# Tuning a minibinder against an Ancylostoma ankyrin repeat protein

The surface this binder covers, on an ankyrin repeat protein from Ancylostoma, combines helices that expose leucines and aromatic rings with loops rich in polar and acidic side chains. A 65-residue minibinder lays two helices across it.

Target: MVDQQDNNQETPMHLVCHNGYMEAVSLLHEFGARLDILDEEERVSLHRAASEGQTAVVRQLVKWDKRLMVHKDEHGNTPLHLAAEYGKGLCYE

Starting binder: MARRIRAAIRELEAFVRELEREVDAVKSSGSGSSSSKRRISKIRSKIPILRRFIRLFKRRLRRLQ

Predicted complex (target, then binder):
Amino acid sequence: MVDQQDNNQETPMHLVCHNGYMEAVSLLHEFGARLDILDEEERVSLHRAASEGQTAVVRQLVKWDKRLMVHKDEHGNTPLHLAAEYGKGLCYE
Amino acid sequence: MARRIRAAIRELEAFVRELEREVDAVKSSGSGSSSSKRRISKIRSKIPILRRFIRLFKRRLRRLQ
Repeated sequence: MVDQQDNNQETPMHLVCHNGYMEAVSLLHEFGARLDILDEEERVSLHRAASEGQTAVVRQLVKWDKRLMVHKDEHGNTPLHLAAEYGKGLCYE
Repeated sequence: MARRIRAAIRELEAFVRELEREVDAVKSSGSGSSSSKRRISKIRSKIPILRRFIRLFKRRLRRLQ
């Protein structure tokens, strides 16, 4: 199952987005990995990439589905909020 | 396409090695606490998932060659 969740409810896509593995991100997406699965903090993969400043991953995810930018985690934070908090906020434009 | 699949495999293999090093580091801190055991368990739960995809990507690569 391409979207198998680990003990933290993280999919492979969450993990590779968090760590900035662009080729794995692209290939998992080609294998049908969903971008809208929530981890235990109600975060989609875009939150995970944004929180770690993974600019290339963020850009690619937004290109695939920009609606993810308005998704709020359990604290009400969007991916943009997390990117700005981390100091990476201007790459999305 | 084959070059991109090889790159993804290399990324995932490096990730697995990093996770294995992280487990060893937590074990080397000498802690047998419940917190340390939960940390190790969380890290270890990722490894078989990543290895499954490494195998899948290698299988895809063989079909292209």

Binder helix 1 runs past the target's Tyr21, Glu23, Ala24 and Leu27, while helix 2 stretches from the target's Asp6 loop to its Phe31. All structures and binding effects here are computed predictions, not measurements.

Each variant is built on the baseline, the best design so far, and its mutations carry forward only if it beats that design.

## E11Q/F15L

In helix 1, Glu11 hydrogen-bonds to the backbone of target Glu23 and Ala24, and Phe15 rests against target Leu15, Asn19 and Tyr21. The variant is predicted to gain affinity and becomes the baseline.

Gln11 keeps the backbone bonds and adds a hydrogen bond to target Glu23, while the new leucine reaches only target Leu15. Removing a negative charge beside Glu23 plausibly helps, though either mutation could be responsible.

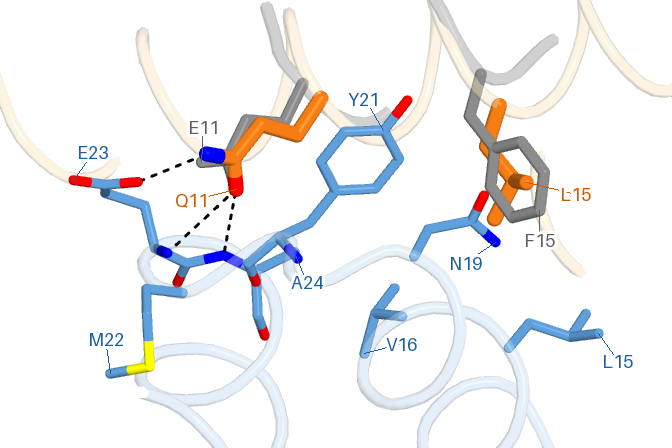
E11Q/F15L near target Leu15, Tyr21 and Glu23, with old side chains gray, new ones orange and target residues blue. Only one of the repeated predictions is pictured each time, with dashes for its possible hydrogen bonds; the discussion ignores those that don't recur across predictions.

## K42R/R52I

In helix 2, Lys42 touches target Asn8 and forms a salt bridge with target Glu40, while Arg52 hydrogen-bonds to target Gln4. Predicted binding probably persists unchanged, so the baseline stays.

The bridge and the hydrogen bond both disappear, suggesting that neither is essential here.

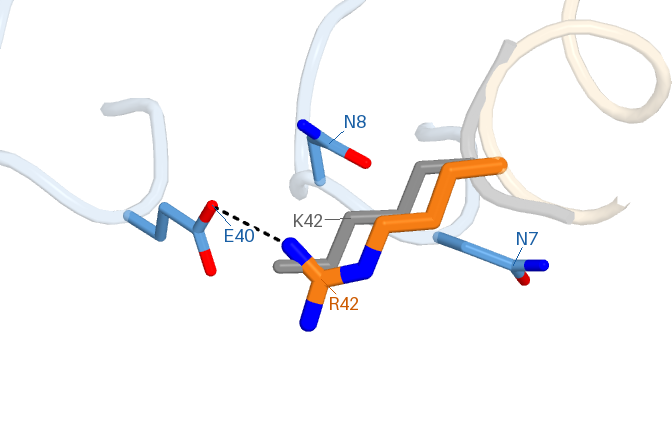
K42R beside target Asn7, Asn8 and Glu40.

## Q11L/R52E

Binder Gln11 bonds to target Glu23 and Ala24, and Arg52 to target Gln4. The computed change in binding is a large decrease.

The binder cannot be placed reliably, so its contacts are unknown. Leucine cannot make glutamine's side-chain hydrogen bonds, and Glu52 may be repelled by this acidic target.

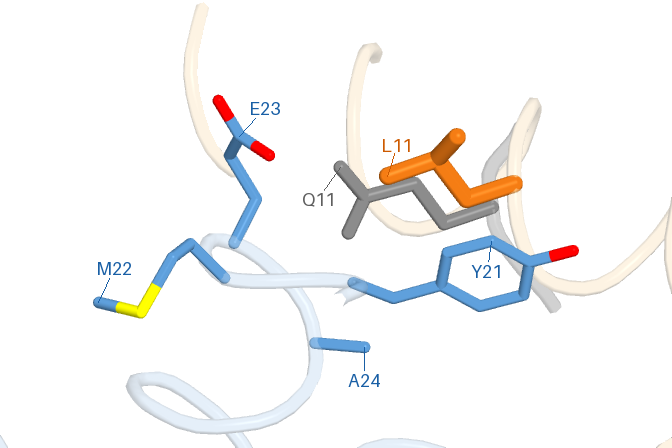
Q11L with target Tyr21, Glu23 and Ala24.

## A7Y/R60K

Ala7 in helix 1 touches target Glu23, and Arg60 in helix 2 grazes target Phe31. Binding after these mutations is tentatively predicted to weaken.

Tyr7 and Lys60 meet the same partners, so the contacts leave the loss unexplained.

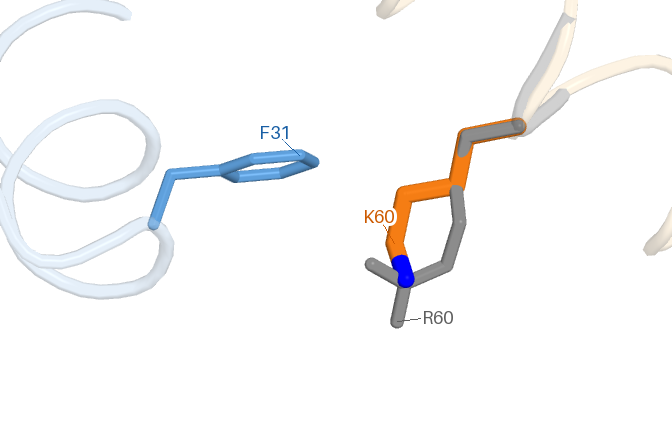
R60K next to target Phe31.

## A8V/S45D

Binder Ala8 nestles among target Glu23, Ala24 and Leu27, while Ser45 hydrogen-bonds to the backbone of target Asn7. The variant is expected to lose considerable affinity.

Val8 keeps those neighbours, but binder Ile5, Gln11 and Leu12 lose contacts, as though its bulk pushes helix 1 away. Asp45 loses the backbone bond and brings negative charge near target Asp6, which may also hurt.

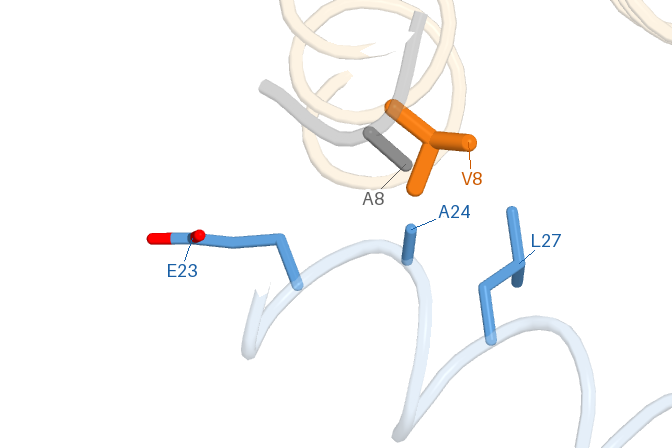
A8V among target Glu23, Ala24 and Leu27.

## R52Q/F57Y

Binder Arg52 bonds to target Gln4, and Phe57 covers target Leu27, Leu28 and Phe31. Modelled binding probably deteriorates.

Gln52 shifts to target Met1, and Tyr57 loses target Leu28. A hydroxyl may suit this greasy patch poorly, though the mutations cannot be separated.

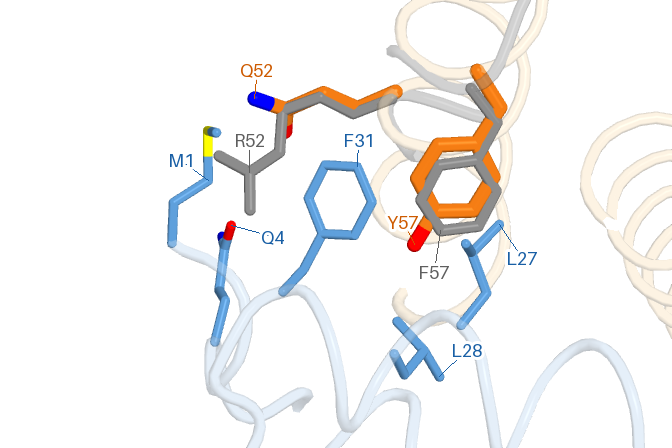
R52Q/F57Y with target Met1, Gln4, Leu28 and Phe31.

## K42A/R52N

Binder Lys42 pairs with target Glu40, and Arg52 with target Gln4. The computed change in binding is essentially none, and the baseline stands.

Ala42 only brushes target Asn7 and Asn8, and Asn52 finds no lasting partner. The original polar links may add little because water competes for them.

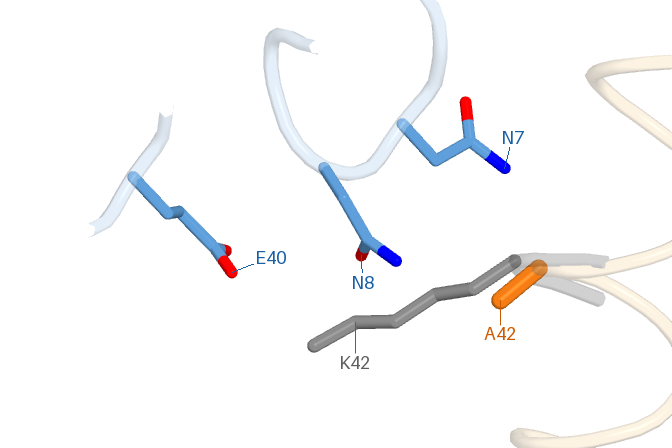
K42A beside target Asn7, Asn8 and Glu40.

## A8G/L15E

Binder Ala8 sits against target Glu23, Ala24 and Leu27, and binder Leu15 meets the target's own Leu15. Binding is tentatively predicted to fall.

Gly8 hardly reaches its neighbours, and glycine may loosen the helix. Glu15 hydrogen-bonds to target Asn19 and Tyr21 but gives up the leucine contact. The new bonds apparently cannot offset the losses.

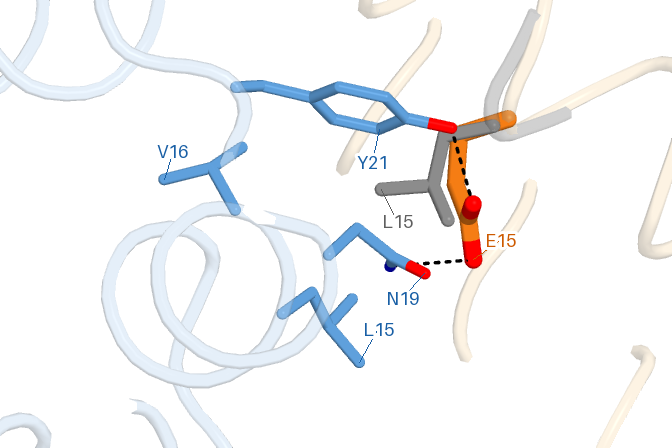
L15E with target Leu15, Asn19 and Tyr21.

## A8L/A14P

In helix 1, Ala8 faces the target helix around Ala24, and Ala14 skims target Tyr21. The variant is predicted to lose affinity sharply.

No dependable bound arrangement emerges. Leucine may be too large for position 8, and proline, lacking a backbone NH, may break the helix.

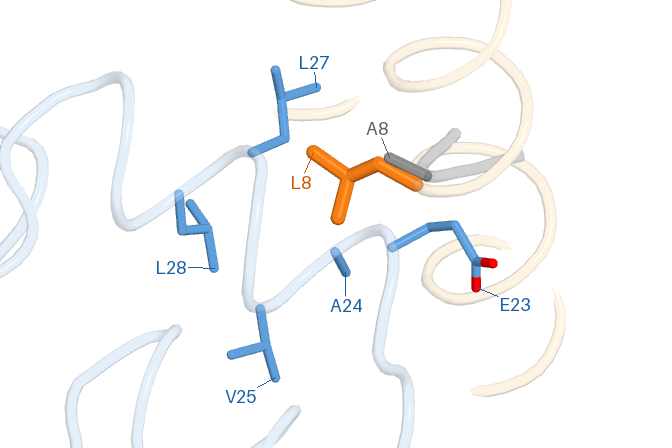
A8L laid onto the earlier design's pose, near target Glu23, Ala24 and Leu27.

## L12P/F53Y

Binder Leu12 touches target Ala24, and Phe53 lies against target Val2, Pro12 and Leu28. Modelled binding probably deteriorates severely.

Pro12 of the binder meets target Tyr21, while Tyr53 trades target Val2 for Ala24. Binder Gln11 loses its hydrogen bonds, consistent with proline distorting helix 1, although the tyrosine may contribute.

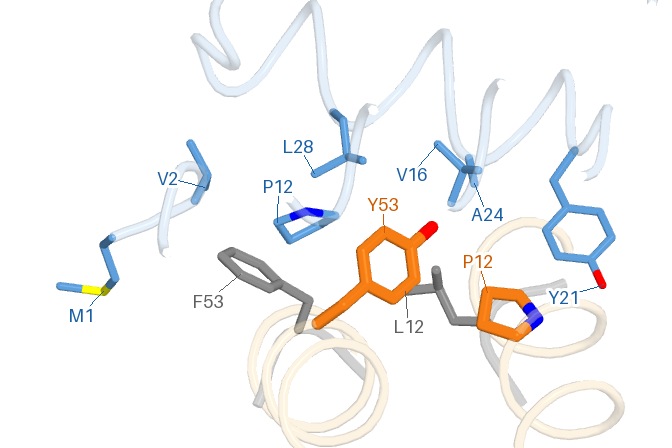
L12P/F53Y with target Val2, Pro12, Tyr21 and Ala24.

## S45Y/F57P

Binder Ser45 bonds to the backbone of target Asn7, and Phe57 covers target Leu27, Leu28 and Phe31. The computed change in binding is a decrease.

Tyr45 leans on target Asp6 and Asn7 without that bond, and Pro57 loses target Leu28. The missing bond or a strained helix 2 could be responsible.

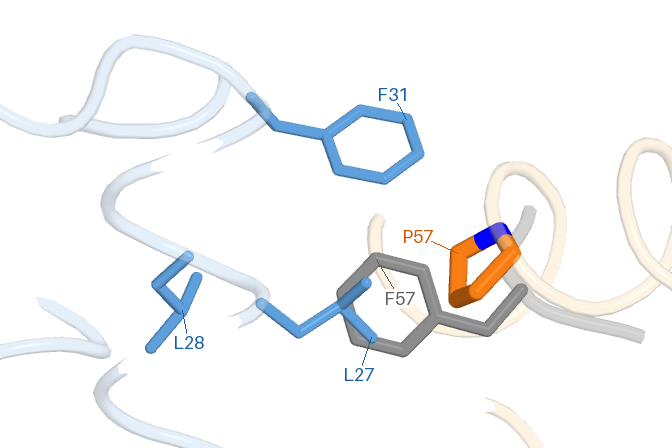
F57P beside target Leu27, Leu28 and Phe31.

## I49L/L56W

In helix 2, Ile49 contacts target Gln4, Asp6 and Pro12, and Leu56 touches target Phe31. Binding afterwards is reduced, by tentative prediction.

Leu49 loses target Asp6, Trp56 gains no new partner, and binder Ala8, Leu12 and Ser45 shed contacts. The altered shapes may change how the whole binder sits.

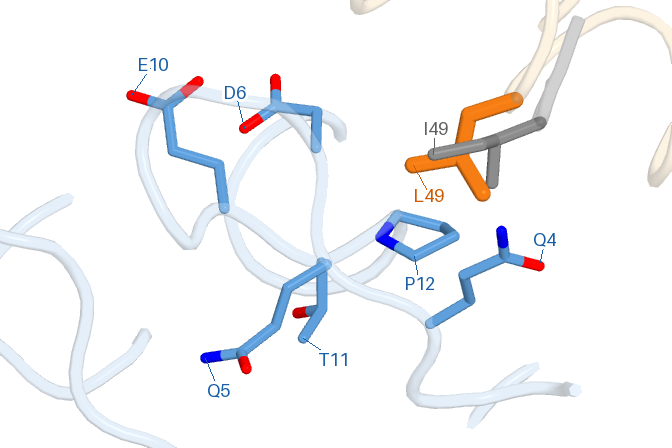
I49L with target Gln4, Asp6 and Pro12.

## E18Q/K42R

Glu18 in helix 1 has no consistent partner, while Lys42 meets target Asn8 and Glu40. The variant is predicted to gain affinity, and both mutations join the baseline.

Gln18 hydrogen-bonds to target Asn19, and Arg42 this time keeps the salt bridge. The new bond and the removal of another negative charge are plausible causes, but neither mutation is tested alone.

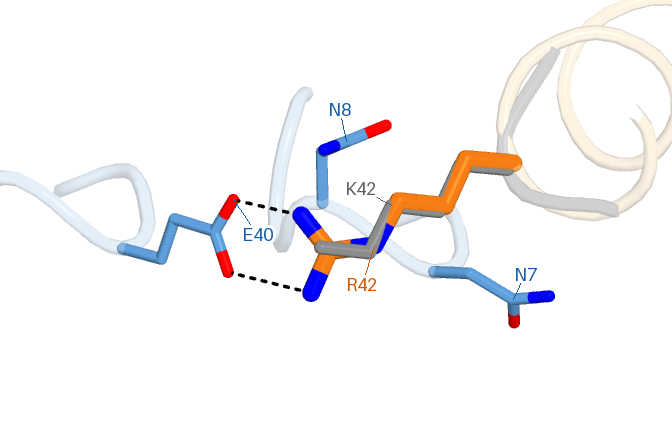
K42R near target Asn7, Asn8 and Glu40.

## F53I/F57I

Binder Phe53 contacts target Val2, Pro12 and Leu28, and Phe57 contacts target Leu27, Leu28 and Phe31. Predicted binding probably improves, making this the baseline.

Both isoleucines release target Leu28 but keep the other partners, and binder Leu50 now reaches target Pro12. Smaller hydrophobic side chains may let helix 2 settle more snugly.

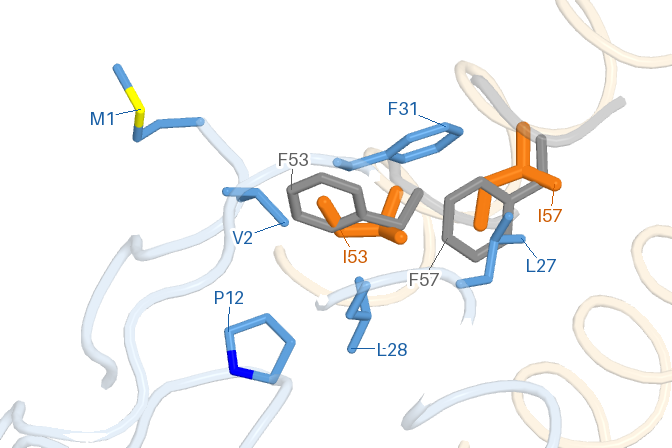
F53I/F57I with target Val2, Pro12, Leu27 and Phe31.

## D24A/R52I

Asp24 in helix 1 makes no lasting target contact, and Arg52 bonds to target Gln4. The computed change in binding is a decrease.

Binder Ala24 also lacks a partner, and Ile52 just grazes target Met1. Losing the Gln4 bond is tolerated in some earlier variants, so the contacts alone do not explain this result.

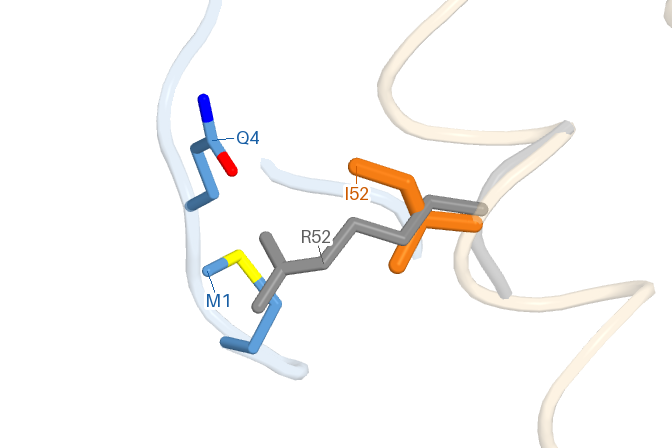
R52I beside target Met1 and Gln4.

## L15V/Q18Y

Binder Leu15 now touches target Leu15 and Tyr21, and Gln18 bonds to target Asn19. Binding is tentatively predicted to drop steeply.

Val15 retains only target Tyr21, and Tyr18 finds no stable contact. Valine's shorter reach and the missing hydrogen bond may together loosen this stretch of helix 1.

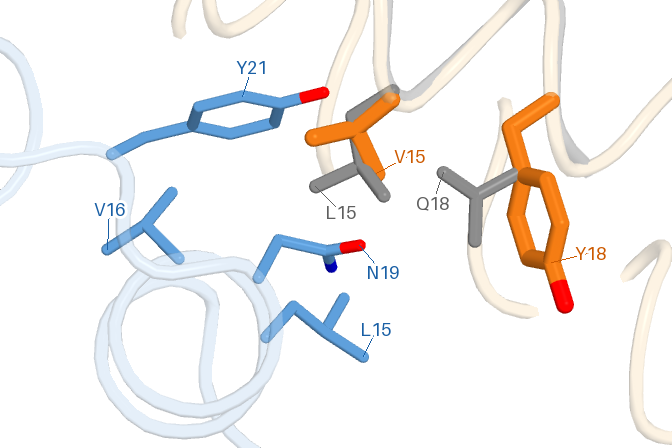
L15V/Q18Y with target Leu15, Asn19 and Tyr21.

## L15M/S41L

Binder Leu15 rests on target Leu15 and Tyr21, while Ser41 in helix 2 brushes target Asn7. The variant is expected to lose affinity.

Met15 adds target Val16 and Asn19, and Leu41 stays peripheral. However, binder Gln11 fits less closely against target Glu23, and Leu50 loses target Pro12. Extra contacts in one place may cost fit elsewhere.

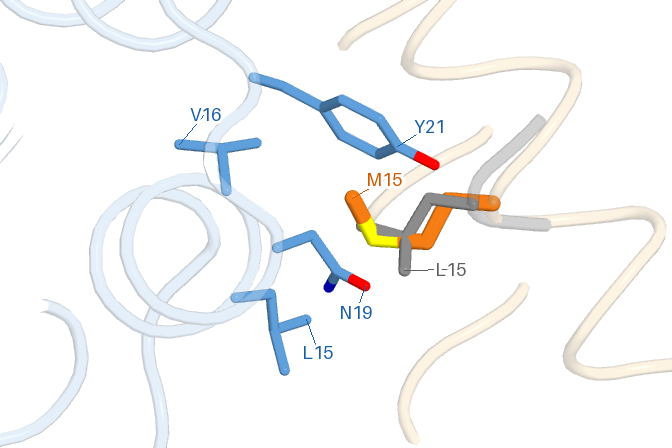
L15M with target Leu15, Val16, Asn19 and Tyr21.

## What this target wants

The best design carries E11Q/F15L/E18Q/K42R/F53I/F57I. It is predicted to bind far better than the start, with a confidently modelled interface.

Final binder: MARRIRAAIRQLEALVRQLEREVDAVKSSGSGSSSSKRRISRIRSKIPILRRIIRLIKRRLRRLQ

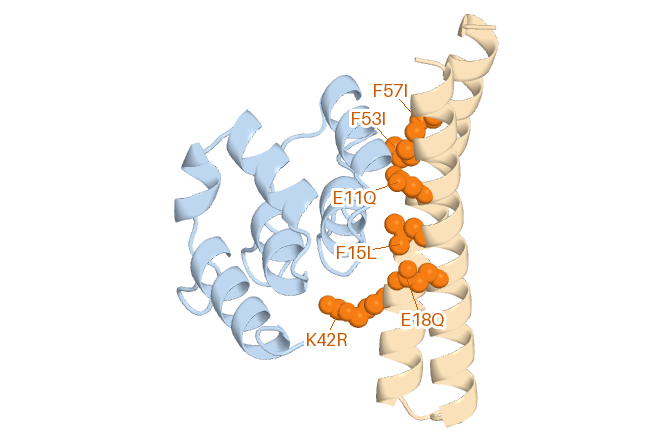
The final complex, with the target pale blue, the binder pale orange and mutated side chains as orange spheres.

On binder helix 1, the predictions favor neutral amides: Gln11 for target Glu23 and Ala24, and Gln18 for target Asn19. They also favor a small alanine at position 8 and leucines at 12 and 15 against the target's helical face.

On helix 2, they favor aliphatic side chains, with Ile49, Leu50 and Ile53 around target Pro12 and Ile57 against target Leu27 and Phe31. Ser45 holds the backbone of target Asn7, and Lys46, never mutated, pairs with target Asp6 and Glu10. Binder positions 42 and, less consistently, 52 tolerate change.

Because the mutations come in pairs, individual preferences remain inferences. Still, the predictions argue against prolines in the helices, resizing binder Ala8, and adding acidic side chains to the face that meets this already acidic target.